# Tuning a minibinder against a Lewinellaceae DUF3293 protein

The target is a DUF3293 domain-containing protein from Lewinellaceae.

Target sequence: MPPPHPDQSMKAPDEKLAQAYRNAVYVVNGYELKIDEPHPDFDAWLSRRGHRYYLILTAFNPYSTPLPEPVNEARHHTLIELLDRRGMPYVAAAGSDPEGGWPEERGVCLLDPSPEAGCAIGRLYQQHAIVVGRRGESPDLVWL

Starting binder: MESEEEEEDVIEVAARLALIDLSDIYEALNSGSKGFSKKEIKKLIKSFKRNLKQLISLIKKRR

Here is the predicted structure of the unmutated complex.
């Protein structure tokens, strides 16, 4: 099942937020990903595991509203439990600001998720955007 | 059906998100943990209201 296409994306809430998402470094299982940039080592990893699509999301900081760390960790734990109960494959991920303007956000990278499930989970956790990609292509943003 | 099971999962998560916020608000009011700043309390209240509205919306969609 392919992840949602960028063509199905809603509009970003504002340009500064959009730029922050585009400037972020997304670390997936130790591989660094950037929007619109190739990731050949991650592509090779996906190929070895037989995965074609990926989707990165977080439960942290709904609508980019910073919450206390224990609250964010509890939100993350509910996400992990949901994914485990549904048998949805995932690996650890995180988003970070290379310039240090906001703290690292812990998350997950879903492997071969249905496009509907990824967007629905992102909306459930009140996220502005998710990162989507296909093996061999650069990552892109889908605004929720 | 599987659709109903997914709706129950979503409702359960939405409820848990609201309860997480409420639990921290309660803790702040009782001074049981290190004090929350006024700014942090406001953010928790806003988060709780959003999660509660989301929960209500999901329950209404089931019908």
């Amino acid at each position: 099942m392919p992840p949602p296409h960028p063509d199905q994306s809603m509009k970003a809430p504002d340009e500064k937020l959009a730029q922050a998402y585009r400037n972020a470094v997304y670390v997936v299982n130790g591989y660094e990903l950037k929007i619109d940039e190739p990731h050949p080592d991650f592509d090779a990893w996906l190929s070895r595991r037989g995965h074609r699509y990926y989707l990165i999301l977080t439960a942290f900081n709904p609508y980019s509203t910073p919450l206390p760390e224990p609250v964010n960790e509890a939100r993350h734990h509910t996400l992990i439990e949901l994914l485990d109960r549904r048998g949805m494959p995932y690996v650890a991920a995180a988003g970070s600001d290379p310039e240090g303007g906001w703290p690292e956000e812990r998350g997950v990278c879903l492997l071969d998720p249905s496009p509907e499930a990824g967007c629905a989970i992102g909306r459930l956790y009140q996220q502005h955007a998710i990162v989507v990609g296909r093996r061999g292509e650069s990552p892109d943003l889908v605004w929720l | 059906m599987e659709s109903e099971e997914e709706e129950e999962d979503v409702i359960e998560v939405a409820a848990r998100l609201a309860l997480i916020d409420l639990s921290d608000i309660y803790e702040a009011l009782n001074s049981g943990s290190k004090g929350f700043s006024k700014k942090e309390i406001k953010k928790l209240i806003k988060s709780f209201k959003r999660n509660l509205k989301q929960l209500i919306s999901l329950i209404k969609k089931r019908r």

All structures and binding effects here are computed predictions, not measurements.

## The middle of helix 1

With L17M, the binder is predicted to hold the target far less firmly. In the starting design, our first template, Leu17 rests against the target's Arg75 and Tyr125. The methionine mutant cannot be placed reliably, so its contacts are unknown, but the site may need leucine's branched, nonpolar shape.

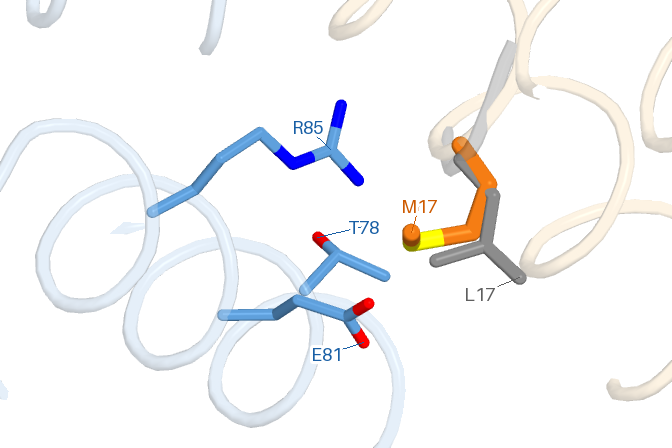
L17M, with the old binder overlaid on the new pose, the old side chain gray, the new one orange and target Thr78, Glu81 and Arg85 blue. In every panel, a dashed line is a polar contact in that particular model; only those that persist from model to model count as bonds in the text.

A note on V13L: predicted binding goes down. The binder's Val13 touches target Leu82, Leu124 and Tyr125. Leucine loses Tyr125, and binder Asp9 parts from target Leu82, suggesting that a longer side chain sits less snugly here.

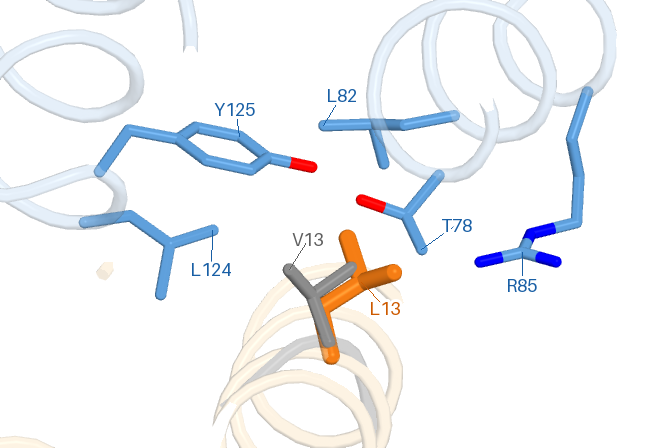
V13L among target Thr78, Leu82, Arg85, Leu124 and Tyr125.

## Polar residues on helix 2

Should Q54L be made, recognition of the target is expected to deteriorate. The binder's Gln54 lies against target Leu124 and hydrogen-bonds to its backbone. A leucine side chain cannot make that bond, which may be why the mutant has no dependable binding arrangement.

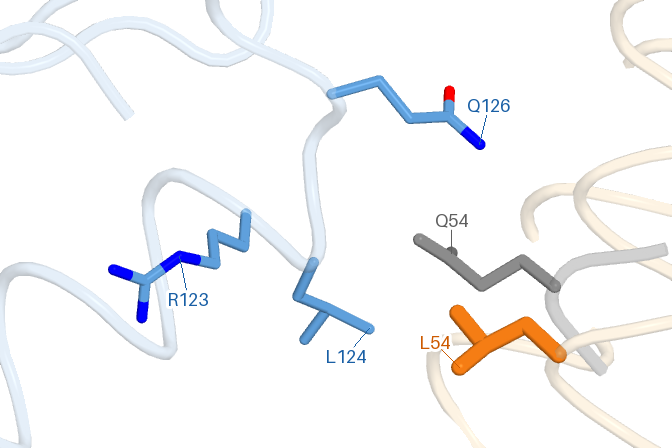
Q54L beside target Arg123, Leu124 and Gln126.

In mutant R50K, modelled binding is greatly diminished. The binder's Arg50 leans on target Tyr63, whereas lysine leaves the binder's placement uncertain. Both are positively charged, so arginine's reach or its flat guanidinium group probably matters.

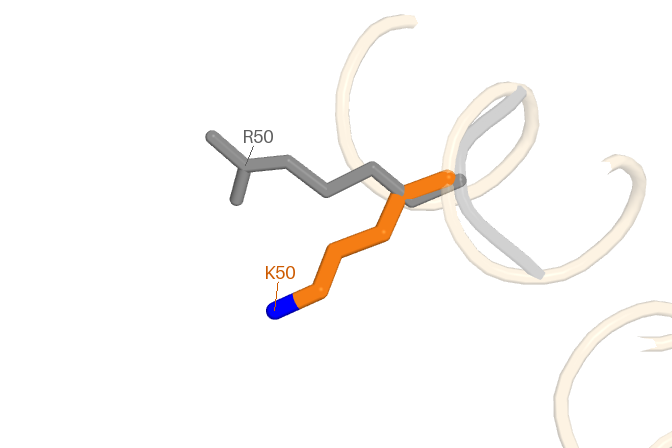
R50K, with the old binder overlaid on the new pose and no target residue near enough to draw.

## The start of helix 1

The bottom line on V10Y is much improved predicted binding. The binder's Val10 only grazes target Arg86 and Leu124, while tyrosine reaches Leu82, Ala120, Ile121 and Leu124. Its ring appears to cover a hydrophobic patch that valine is too short to use.

Elsewhere, binder Glu40 meets target Pro68, and binder Arg16 no longer sits near the like charge of target Arg85. Binder Glu6 loses a backbone hydrogen bond to target Arg86, and binder Asp9 leaves target Leu82. This mutant becomes the template.

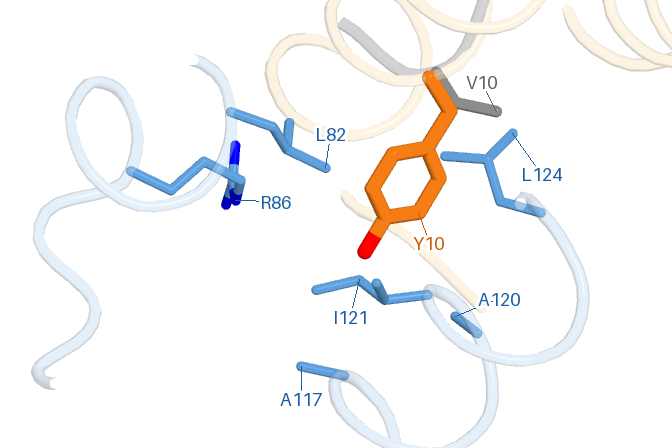
V10Y with target Leu82, Arg86, Ala117, Ala120, Ile121 and Leu124.

## Along both helices

With L44Y, the modelled binder holds the target less firmly. Its Leu44 nestles against target Pro68 and Val71, but tyrosine merely brushes Leu67 and Pro68. Binder Glu40 also loses target Pro68, though binder Ile20 gains target Arg75. The ring may be too bulky for this spot.

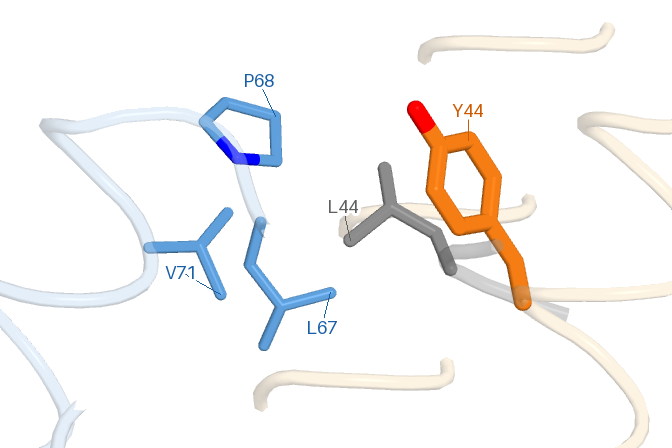
L44Y near target Leu67, Pro68 and Val71.

A note on D9V/Q54F: computed binding goes down sharply. The binder's Asp9 forms salt bridges with target Arg85 and Arg86, and its Gln54 bonds to the target backbone. Neither replacement can supply those polar interactions, and no trustworthy complex emerges. Either could be responsible.

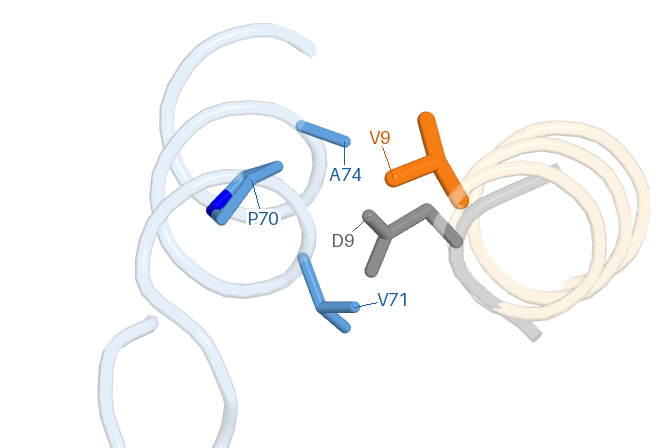
D9V, with the old binder overlaid on the new pose, near target Pro70, Val71 and Ala74.

Should N51L be made, recognition is predicted to deteriorate. The binder's Asn51 hydrogen-bonds to target Gln126, which leucine only touches. Binder Gln54 gains a bond to the backbone of target Arg123, but binder Ile20 loses target Val71, and binder Glu40 and Leu44 lose target Pro68. That wider loosening may matter more than the missing bond.

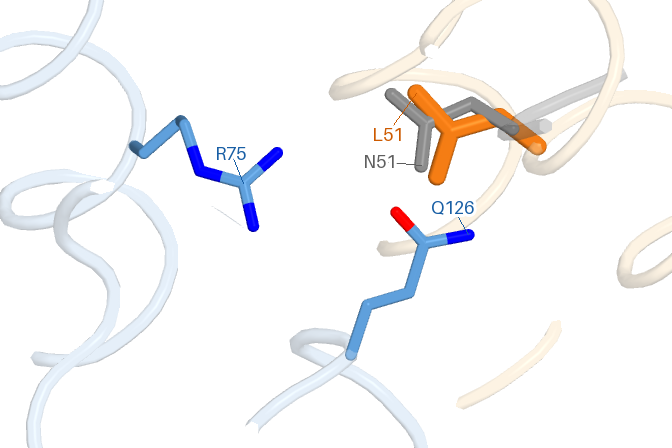
N51L with target Arg75 and Gln126.

In mutant L58F, predicted binding is diminished. The binder's Leu58 hardly reaches target Leu124, whereas phenylalanine settles against it, and binder Asp9 regains target Leu82. These added contacts do not explain the decline.

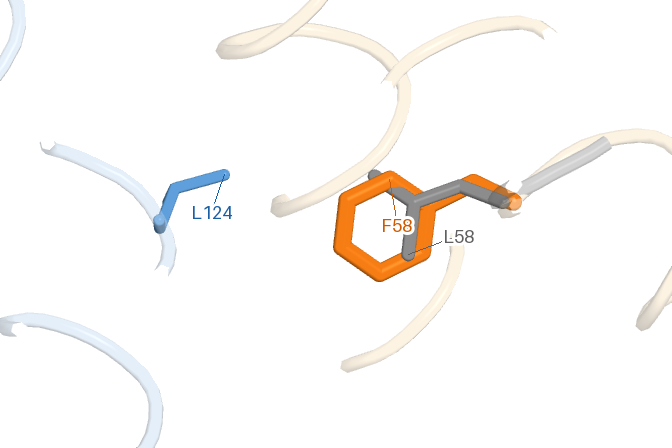
L58F next to target Leu124.

The bottom line on R16K is that modelled binding is essentially unaffected. Like the binder's Arg16, lysine lies along target Thr78 and forms a salt bridge with Glu81, so either long, positive side chain seems adequate. The template keeps arginine.

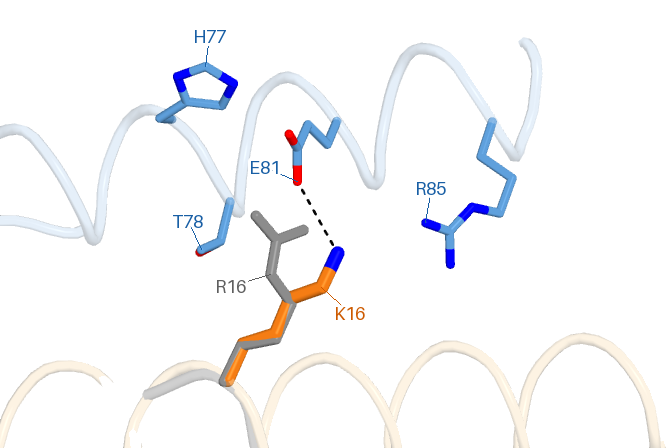
R16K with target His77, Thr78, Glu81 and Arg85.

With Y10V/L17V, the binder is expected to hold the target far less firmly. Its Val10 gives up most of the patch that tyrosine covers. Its Val17 only skims target Arg75, Thr78 and Tyr125, where leucine sits firmly against Arg75 and Tyr125. Undoing V10Y could account for a large loss by itself, so the share due to L17V is unclear.

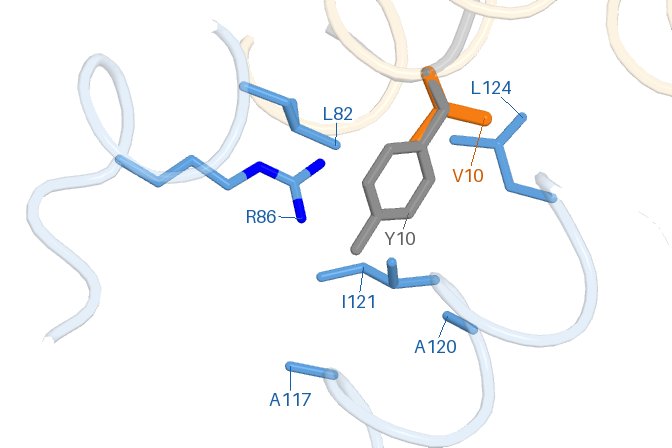
Y10V with target Leu82, Arg86, Ala117, Ala120, Ile121 and Leu124.

A note on L44V/Q54Y: predicted binding drops steeply. Shortening binder Leu44 to valine keeps target Pro68 but loses Val71. Binder Tyr54 still touches target Leu124, though without glutamine's hydrogen bond to the backbone. Both losses are plausible causes, and this mutant cannot separate them.

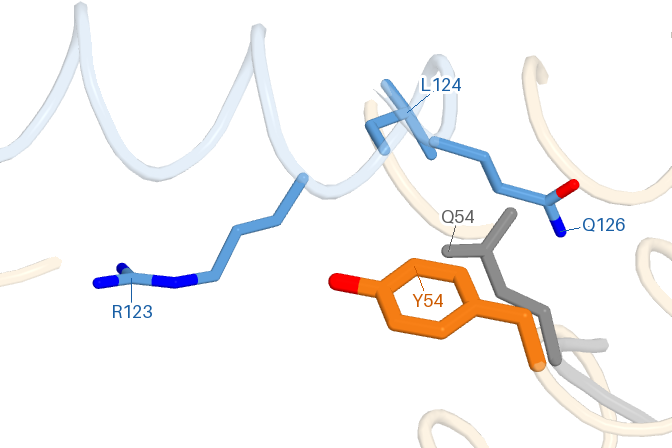
Q54Y beside target Arg123, Leu124 and Gln126.

Should L17E be made, recognition is predicted to deteriorate severely. Glutamate could in principle pair with target Arg75, which binder Leu17 touches along with target Tyr125, yet no reliable placement results. Taken with the methionine mutant, this suggests that the site depends on both shape and nonpolar character.

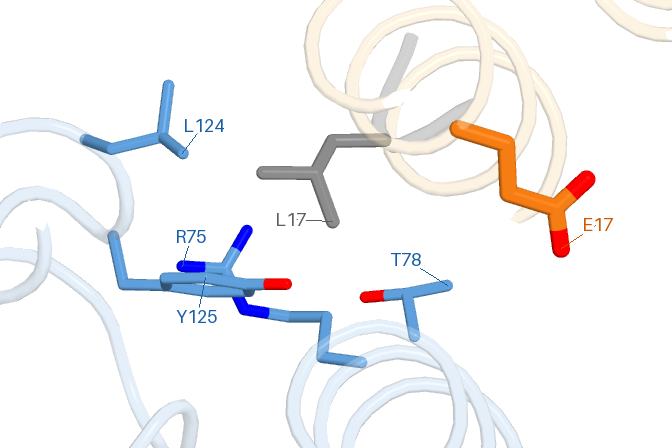
L17E among target Arg75, Thr78, Leu124 and Tyr125.

## Around the target's proline-rich loop

In mutant K43N, predicted binding is enhanced. The binder's Lys43 touches target Thr65, and asparagine keeps that contact while hydrogen-bonding to the backbone of Pro66. Binder Arg50 also gains a hydrogen bond to target Thr65, although binder Asn51 loses its bond to target Gln126. The short amide appears well placed to secure this loop, and K43N joins V10Y in the template.

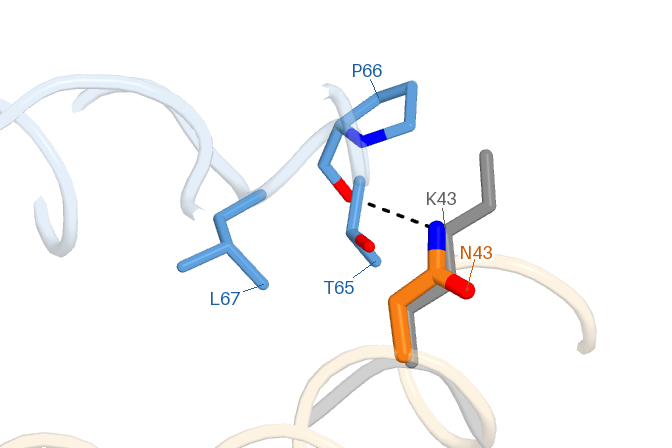
K43N against target Thr65, Pro66 and Leu67.

The bottom line on D24F/L44I is improved predicted binding. The binder's Asp24 touches only target Val71, while phenylalanine spans Pro70 and Val71. Binder Ile44 keeps leucine's contacts with target Pro68 and Val71, and binder Ile20 slips off Val71. A ring plausibly suits this nonpolar surface better than a carboxylate, but neither replacement is tested alone. Both enter the template.

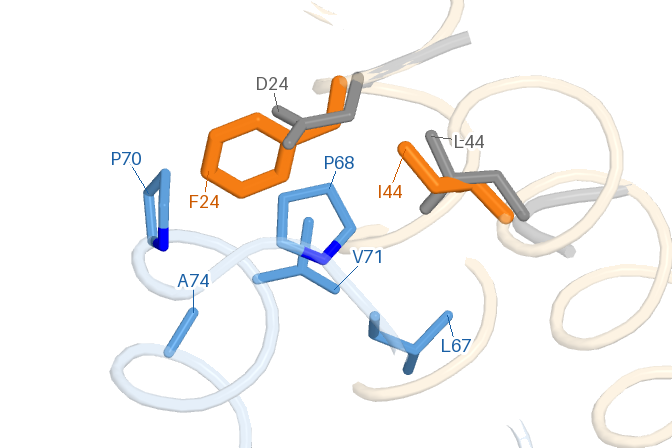
D24F/L44I with target Leu67, Pro68, Pro70, Val71 and Ala74.

With F36Y/K46I, the binder is predicted to hold the target about as firmly. Phe36, in the binder's loop, touches target Pro68 and Pro70, and tyrosine keeps only Pro68. Binder Lys46 scarcely meets target Thr65, and isoleucine finds no lasting partner. Binder Glu6 also loses its salt bridge to target Arg86. These contacts may be peripheral, or the replacements may offset each other. Neither is kept.

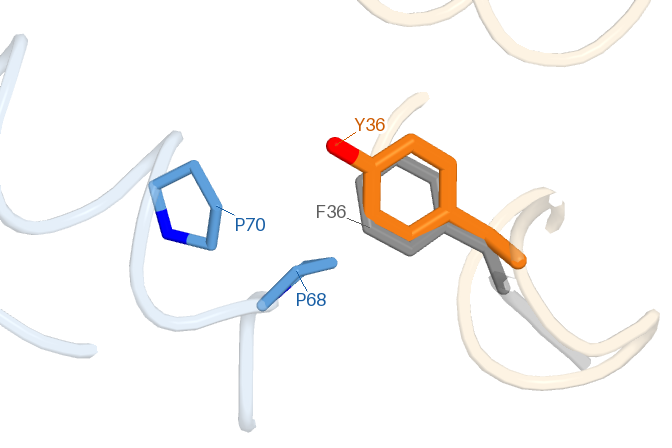
F36Y beside target Pro68 and Pro70.

## The whole interface

The best design carries V10Y/D24F/K43N/L44I and is predicted to bind far better than the starting binder, with a confidently modelled interface.

Final binder: MESEEEEEDYIEVAARLALIDLSFIYEALNSGSKGFSKKEIKNIIKSFKRNLKQLISLIKKRR

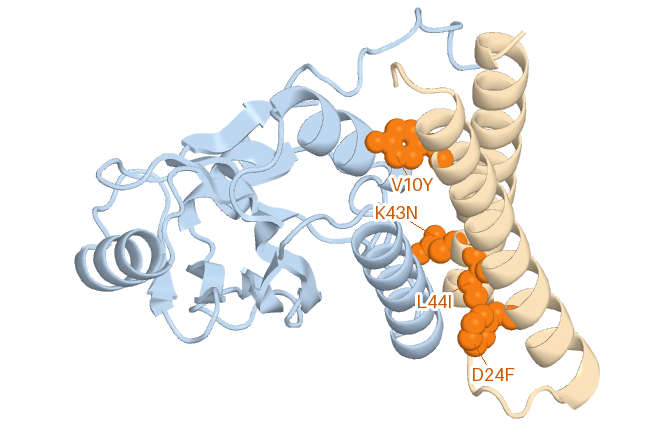
The final complex, with the target pale blue, the binder pale orange and side chains that differ from the start as orange spheres.

On the binder's first helix, the predictions favor nonpolar surfaces sized to their sites. Tyr10, the clearest gain, covers the target's Leu82, Ala120, Ile121 and Leu124, while binder Val13 and Leu17 fare better than the alternatives tried. Alongside them, the binder's acidic Glu6, Asp9 and Glu12 face the target's Arg85 and Arg86, and either arginine or lysine at binder position 16 pairs with target Glu81.

Near the target's Pro68, Pro70 and Val71, the predictions favor binder Phe24 and Ile44 as a pair, with an aromatic residue at position 36. Along the second helix, they favor Asn43, Arg50 and Gln54, all of which hydrogen-bond to the target's backbone in the final model.

They argue against methionine or glutamate at binder position 17, lysine at 50, leucine at 51 or 54, and extra bulk at 13, 44 or 58. Added hydrophobic bulk seems to pay where an uncovered nonpolar patch lies within reach, but can be costly where it displaces a snug fit or a hydrogen bond.